The target is an Apple domain-containing protein from Penicillium brevicompactum.

Target sequence: MPSIYASVFLATALALSGAQASSECYQSVHNSTMGFFSGAAFSFSYEVQTAADCLNWCGSLEKCQAWLYVGTECDLYRTAPLSVAEIPGFTLGACV

Starting binder sequence: GGDDEDEESILREIRRLAREGKLTPRLLLKLVKKYLREKGVDFDDLSSADKKKVGLFFYKENVGGYNLFSEEELIAAIDADAQ

Structure prediction before any mutation:
């Protein structure tokens, strides 16, 4: 019966929701914002040319939940910031 | 948050003192604490890493061009203040 019109495909894709929520916080960009964290970054570089590069680096790492960018310094964190402040020159990627 | 005019006044004072050659690591740190207080942030509650990050940011933005003191001297002042 491959040619009949009565073939109904109910292709219900299961929504995968849990991992998406935790993996998306680094994409929430806050300009002119510094985050303050409970500890040191787990990884950092002083040679990151743009905030977008910092974001993409965080996104490539499963454990990265937030990032902070200033000048050419990119700092990566396993946690959300404890607090934030508006400080020109910083860019923060996190759920706040 | 604090009053934007108060925060801008603090930045102007940092820049004026730097231009006049009167800024020291301890004085810069005092003004950074005042600036953060206007933002609702207590510098003394920050982690050591964040103290140095915010301190060095203000140094690079306002002081580095005048060669009044080094980044290492600022870090030493931050560490001494934390004692």
């Amino acid at each position: 019966m491959p040619s009949i019109y009565a073939s109904v495909f109910l292709a219900t894709a299961l929504a995968l929701s849990g991992a998406q929520a935790s993996s998306e916080c680094y994409q929430s960009v806050h300009n002119s914002t510094m985050g303050f964290f409970s500890g040191a970054a787990f990884s950092f570089s002083y040679e990151v040319q743009t905030a977008a590069d910092c974001l993409n680096w965080c996104g490539s790492l499963e454990k990265c939940q937030a990032w902070l960018y200033v000048g050419t310094e990119c700092d990566l964190y396993r946690t959300a910031p404890l607090s934030v402040a508006e400080i020109p020159g910083f860019t923060l990627g996190a759920c706040v | 948050g604090g009053d934007d005019e108060d925060e801008e006044s603090i930045l102007r004072e940092i820049r004026r003192l730097a231009r006049e050659g009167k800024l020291t690591p301890r004085l810069l740190l005092k003004l950074v604490k005042k600036y953060l207080r206007e933002k609702g942030v207590d510098f003394d509650d920050l982690s050591s890493a964040d103290k140095k990050k915010v301190g060095l940011f203000f140094y690079k933005e306002n002081v580095g061009g005048y060669n009044l003191f080094s980044e290492e001297e600022l870090i030493a002042a931050i560490d001494a203040d934390a004692q």

All structures and binding effects described here are computed predictions, not measurements.

The first variant carries the binder mutations Val41→Met/Leu46→Asn/Ser47→Glu, all in one loop. Val41 and Leu46 rest against target Phe36, while Ser47 grazes target Phe37 and Ser38. Scoring suggests much poorer binding, and the binder cannot be placed reliably. Polar asparagine may cover Phe36 badly, although the mutations cannot be separated.

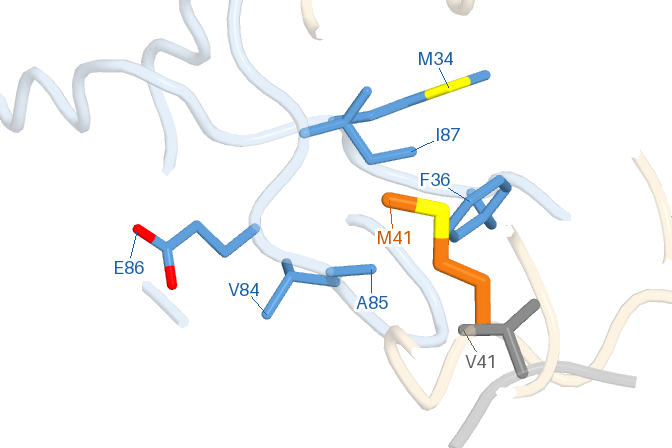
Val41→Met, overlaid on the earlier pose near target Phe36 and Ala85, with the old side chain gray, the new one orange and target residues blue. These views use one predicted model apiece and draw its polar contacts as dashes; the description keeps to bonds found in a majority of the models.

Lys53→Tyr replaces a helix 3 residue that lies against target Met34, Leu68 and Phe90 and forms a salt bridge with target Asp75. The variant is predicted to perform far worse than the running best. Its pose is uncertain, plausibly because a bulky, neutral ring cannot supply the charge pairing.

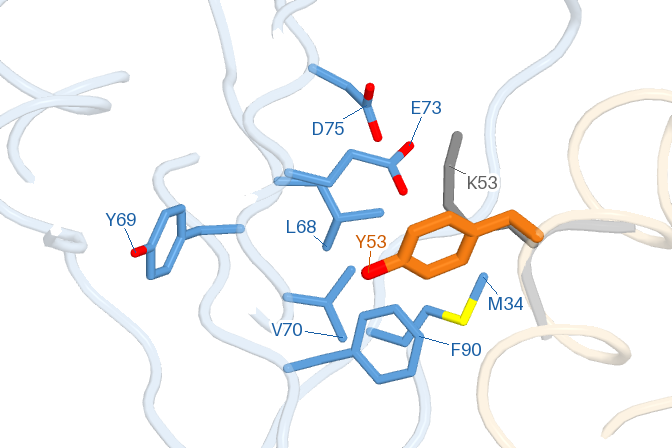
Lys53→Tyr, overlaid on the earlier pose near target Met34, Asp75 and Phe90.

Here Asp50→Asn/Lys53→Arg is examined. Besides the salt-bridging lysine, it alters Asp50, which touches target Phe36 and hydrogen-bonds to the backbone of target Phe37. Predicted binding is greatly diminished, with no dependable pose. Arginine keeps the charge and asparagine the size, so at least one position seems to demand a closer match.

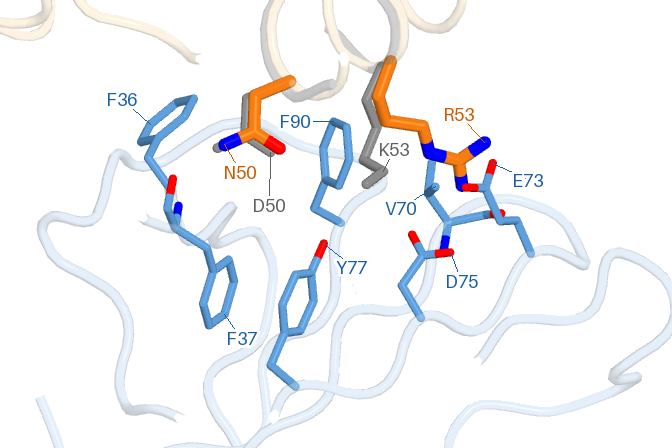
Asp50→Asn/Lys53→Arg, overlaid on the earlier pose near target Phe37 and Asp75.

Leu23→Ile/Ala80→Glu changes a loop residue and a helix 4 residue, neither in lasting contact with the target. Predicted affinity goes up, and the variant becomes the running best. The new side chains also stay off the target, so contacts do not explain the gain.

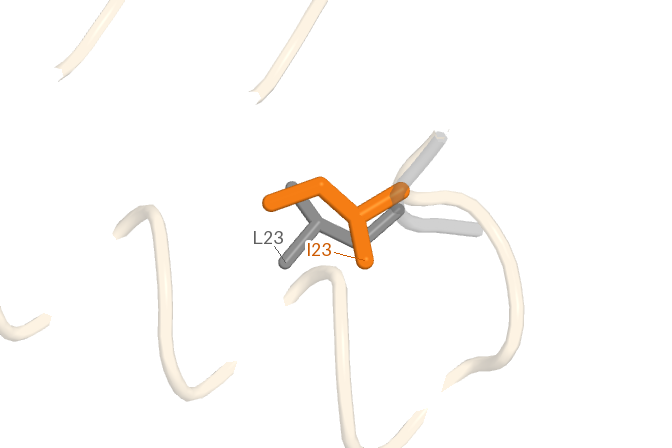
Leu23→Ile, with no target residue near enough to draw.

Val41→Met/Phe57→Ser alters the valine beside target Phe36 and a helix 3 ring that meets target Val70, Ile87, Gly89 and Phe90. In modelled binding, this is a large step backward. Met41 keeps Phe36 and adds target Ala85. Ser57 hydrogen-bonds to the backbone of target Pro88, but of its former partners retains only Phe90. Binder Asp50 also loses its backbone bond. Removing the ring probably leaves a hydrophobic patch underfilled, though methionine may share the blame.

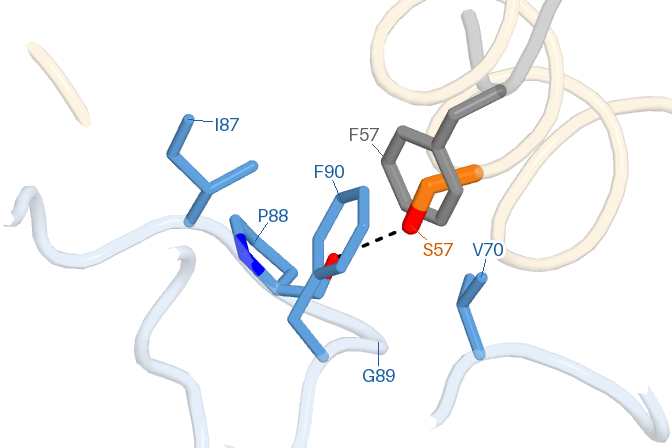
Phe57→Ser beside target Val70, Pro88 and Phe90.

Lys53→Tyr is now tested on the running best, where the lysine hydrogen-bonds to target Tyr77 as well as pairing with target Asp75. Scoring again suggests much weaker binding. No credible pose emerges, reinforcing the inference that this site needs the lysine's charged tip.

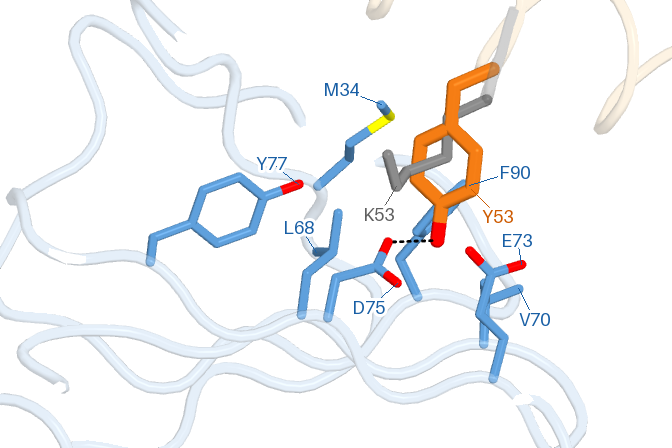
Lys53→Tyr beside target Asp75 and Tyr77.

Ile23→Leu/Ser47→Asp restores the original leucine, away from the interface, and replaces the serine that brushes target Phe37 and Ser38. The variant is expected to perform far worse than the running best. Asp47 makes no persistent contact, and binder Phe57 loses target Ile87. These small shifts hardly account for so large a decline.

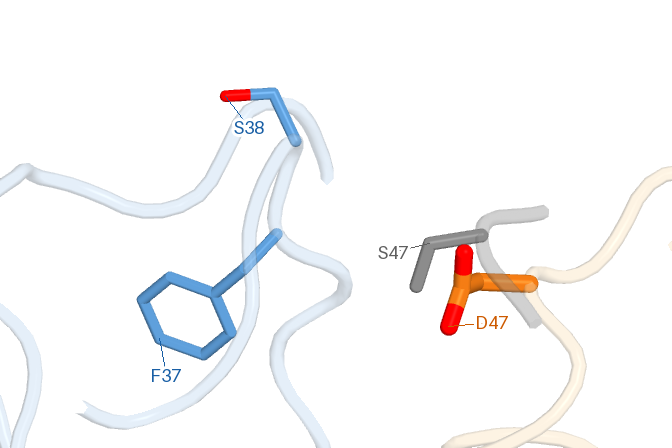
Ser47→Asp beside target Phe37 and Ser38.

Ser47→Glu/Asp50→Lys/Val54→Ala changes that serine, the aspartate bonded to target Phe37, and a helix 3 valine resting on target Met34. Computed binding is severely diminished, and the binder's placement becomes unreliable. Charge reversal at position 50 could break the backbone bond, but the other mutations may contribute.

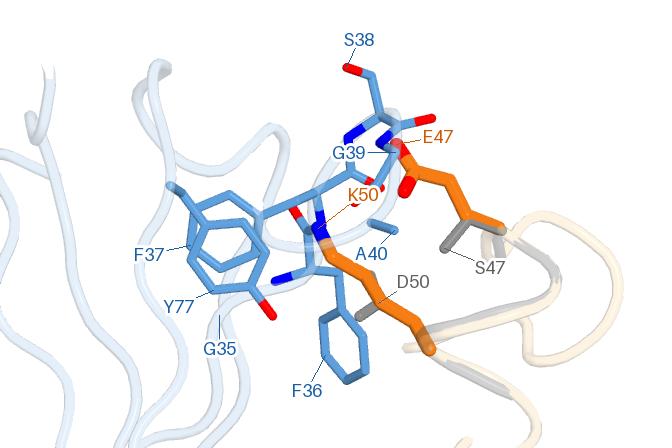
Ser47→Glu and Asp50→Lys, overlaid on the earlier pose near target Phe36, Phe37 and Ser38.

Asp50→Glu/Lys53→Met/Phe57→Met alters the helix 3 residues that engage target Phe37, Asp75 and Val70, respectively. Predicted affinity goes down. Glu50 touches target Met34 and Phe36 without the backbone bond, Met53 keeps target Leu68 and Phe90 without the salt bridge, and Met57 covers much of the ring's former patch. Nonpolar contact apparently cannot make up for the lost polar interactions.

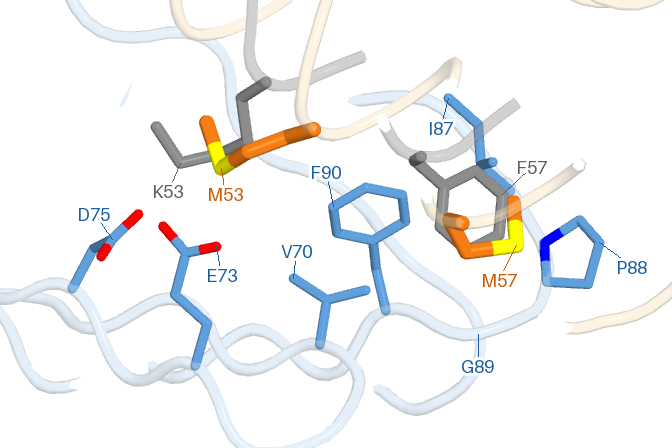
Lys53→Met and Phe57→Met beside target Val70, Asp75 and Phe90.

Leu36→Phe/Lys39→Glu/Lys53→Ser changes the salt-bridging lysine and two helix 2 residues: Leu36 skims target Ile87, and Lys39 hydrogen-bonds to the backbone of target Glu86. The prediction is a major setback for binding, with no well-defined pose. Serine is probably too short to reach target Asp75, and Glu39 may repel Glu86.

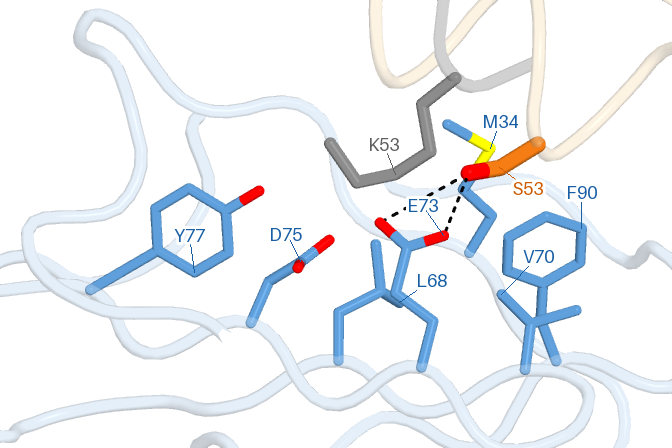
Lys53→Ser beside target Asp75 and Tyr77.

Gly1→Leu/Lys39→Arg/Val54→Ala alters the free N-terminus, the lysine bonded to target Glu86 and the valine on target Met34. Scoring suggests far poorer binding. The pose is too uncertain to reveal which mutation is responsible.

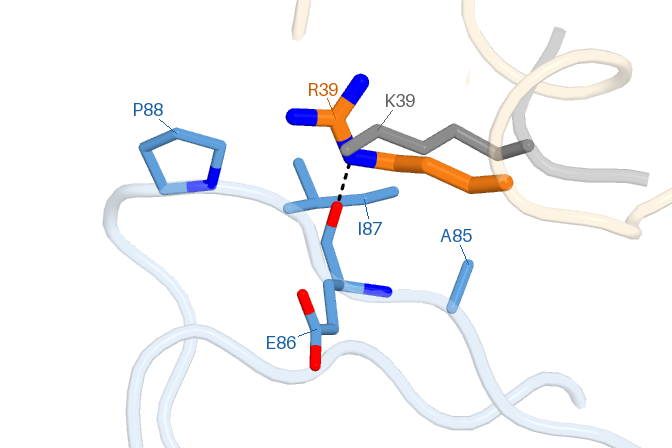
Lys39→Arg beside target Glu86 and Ile87.

Phe57→His exchanges the ring that meets target Val70, Ile87, Gly89 and Phe90. The variant is predicted to outperform the running best and takes its place. His57 gives up Ile87, keeps the other partners and hydrogen-bonds to the backbone of target Pro88. Imidazole likely suits this site by combining a flat packing surface with a polar nitrogen.

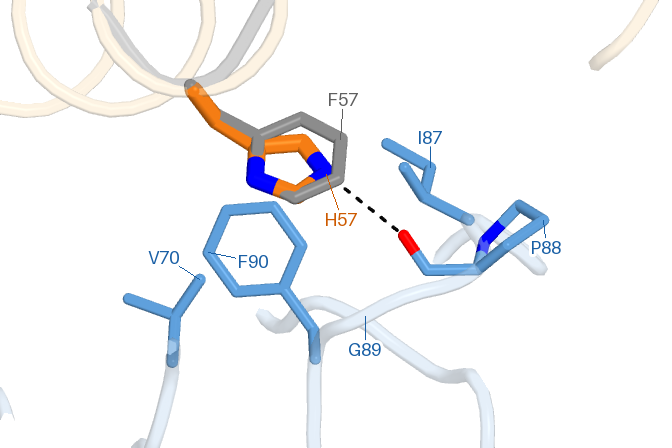
Phe57→His beside target Val70, Pro88, Gly89 and Phe90.

His57→Lys then replaces that ring and its link to target Pro88. Predicted binding is sharply diminished. Lys57 preserves the hydrogen bond and touches target Val70 and Phe90, but loses Gly89. The bond alone is evidently insufficient, and a flexible, charged chain may fit this largely nonpolar patch poorly.

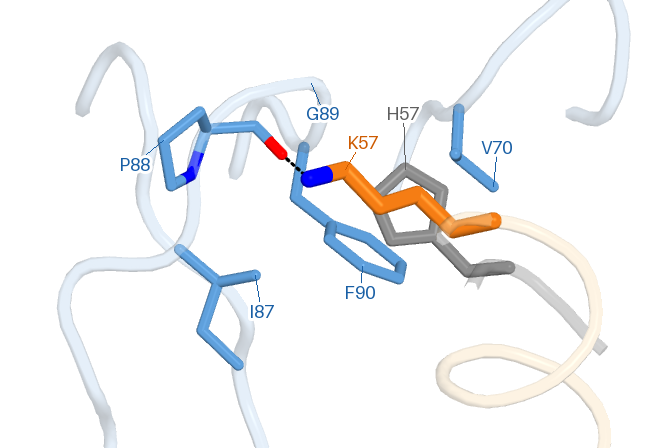
His57→Lys beside target Val70, Pro88 and Phe90.

Asp50→Gln/Lys53→Gln neutralizes the residues bonded to target Phe37 and to target Asp75 and Tyr77. Predicted affinity falls steeply. The binder adopts a different pose, in which Gln50 bonds to Asp75 and Tyr77 while Gln53 touches only target Phe90. The original charged pair may therefore help set the helix's position.

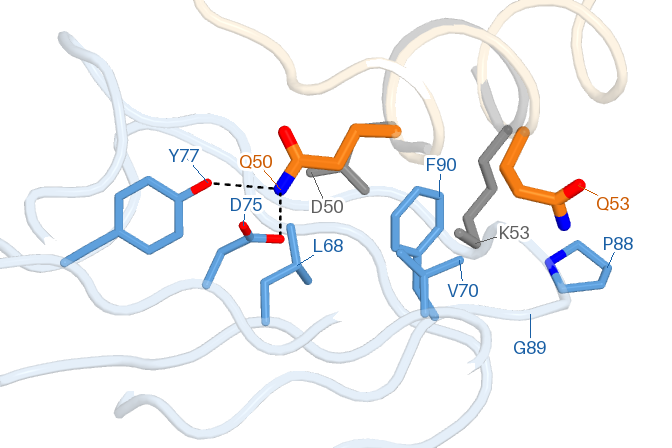
Asp50→Gln/Lys53→Gln near target Asp75, Tyr77 and Phe90, with the old binder overlaid on the new pose.

Val54→Ala, on its own, trims the side chain resting on target Met34. In computed binding, it is a step backward. Alanine still reaches Met34, but binder His57 loses target Val70, suggesting that the valine's bulk helps seat the helix.

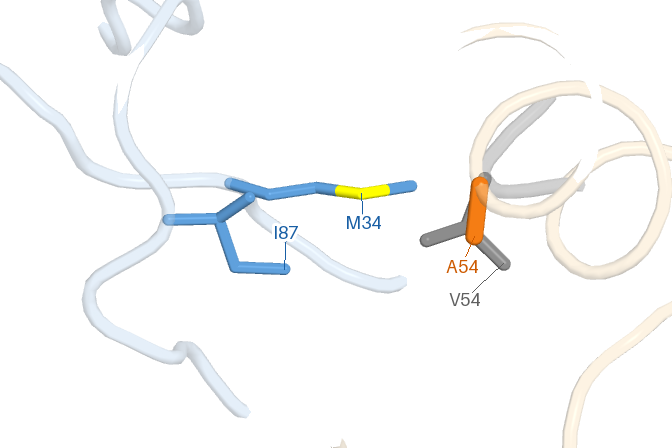
Val54→Ala beside target Met34 and Ile87.

Asn62→His alters a helix 3 position that does not engage the target. Scoring suggests essentially unchanged binding, and the mutation is not kept. Histidine likewise stays clear of the interface, consistent with the neutral result.

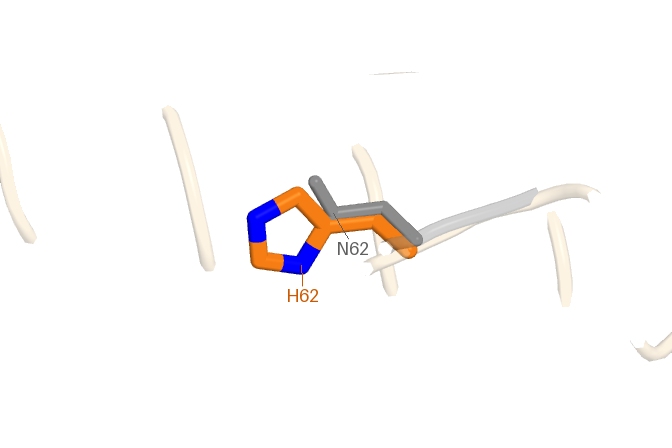
Asn62→His, with no target residue within drawing range.

Ser9→Ala/Glu13→Arg/Phe58→Leu changes two helix 1 residues away from the target and a helix 3 residue that lightly touches target Ile87. The variant is predicted to perform better and becomes the running best. None of the new side chains holds a contact, although binder Lys39 now lies against Ile87. The benefit may be indirect and cannot be assigned to one mutation.

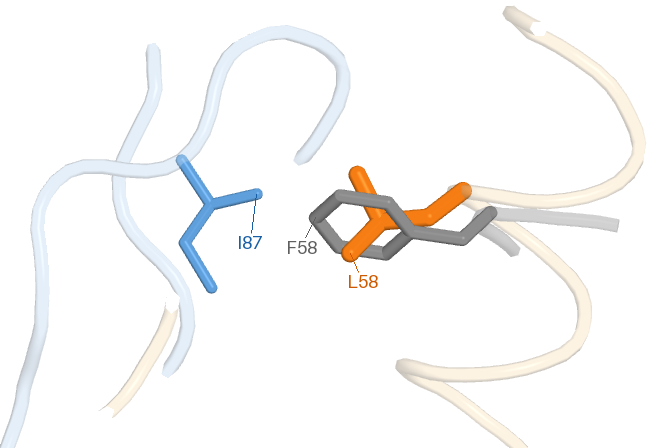
Phe58→Leu beside target Ile87.

Here Leu46→Tyr is examined, at a loop position against target Phe36. Modelled binding is strongly diminished. Tyrosine keeps Phe36 and even adds a hydrogen bond to target Ser83, so the contacts do not explain the loss. Its larger ring may strain the loop.

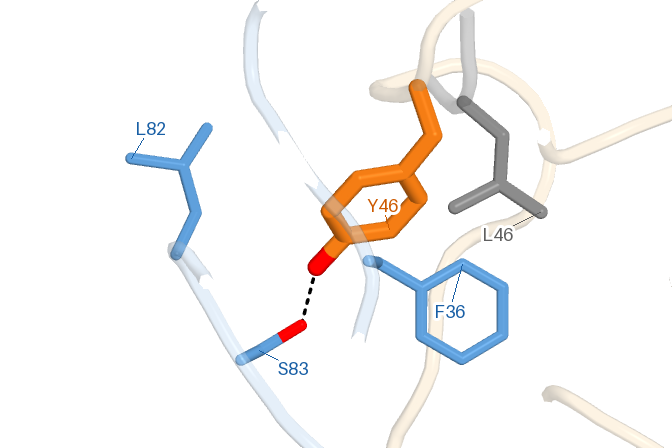
Leu46→Tyr beside target Phe36 and Ser83.

Lys39→Leu/Leu46→Arg/His57→Ser replaces the residues that meet target Glu86 and Ile87, Phe36, and the patch around Pro88, respectively. Predicted affinity drops heavily. Leu39 only grazes its partners, Arg46 stays on Phe36, and Ser57 retains just target Phe90. Losing the backbone bonds to Glu86 and Pro88, along with the ring's packing, is a likely cause.

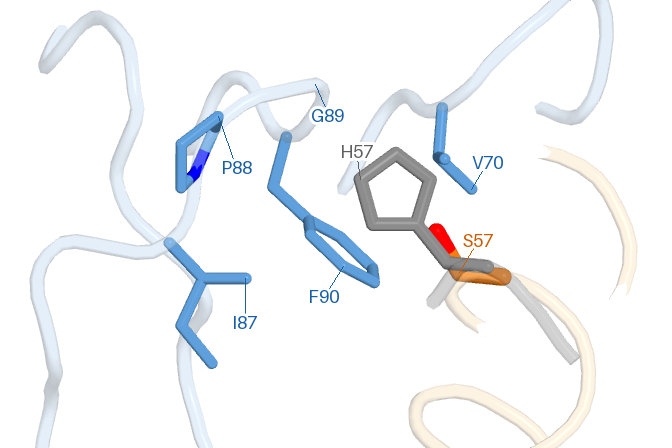
His57→Ser beside target Val70, Pro88 and Phe90.

The best design overall carries Ser9→Ala/Glu13→Arg/Leu23→Ile/Phe57→His/Phe58→Leu/Ala80→Glu. It is predicted to bind far better than the starting design, with a confidently modelled interface.

Final binder sequence: GGDDEDEEAILRRIRRLAREGKITPRLLLKLVKKYLREKGVDFDDLSSADKKKVGLHLYKENVGGYNLFSEEELIAAIDEDAQ

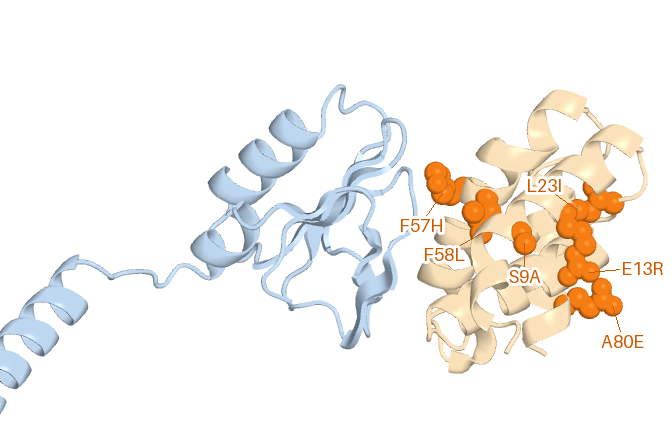
The final complex, with the target pale blue, the binder pale orange and side chains that differ from the start as orange spheres.

For this target, the predictions favor a binder that covers exposed nonpolar side chains while making precisely placed polar bonds. On binder helix 3, they favor lysine at 53, lying along target Met34 and Phe90 and bonding to Asp75 and Tyr77, and valine at 54 against Met34. Position 57 does best with histidine, whose ring meets target Val70, Gly89 and Phe90 while bonding to the Pro88 backbone. Binder Asp50 and Lys39 secure the target backbone at Phe37 and Glu86, and the aliphatic Val41 and Leu46 cover target Phe36, although Asp50, Lys39 and Val41 were only varied alongside other mutations.

The predictions most directly disfavor tyrosine at binder positions 46 and 53, alanine at 54 and lysine at 57. Combined mutations also caution against serine at 57, acidic residues at 47 and any replacement of Lys53. An added hydrogen bond does not guarantee a predicted gain, and positions outside the interface can help in ways that contacts do not reveal.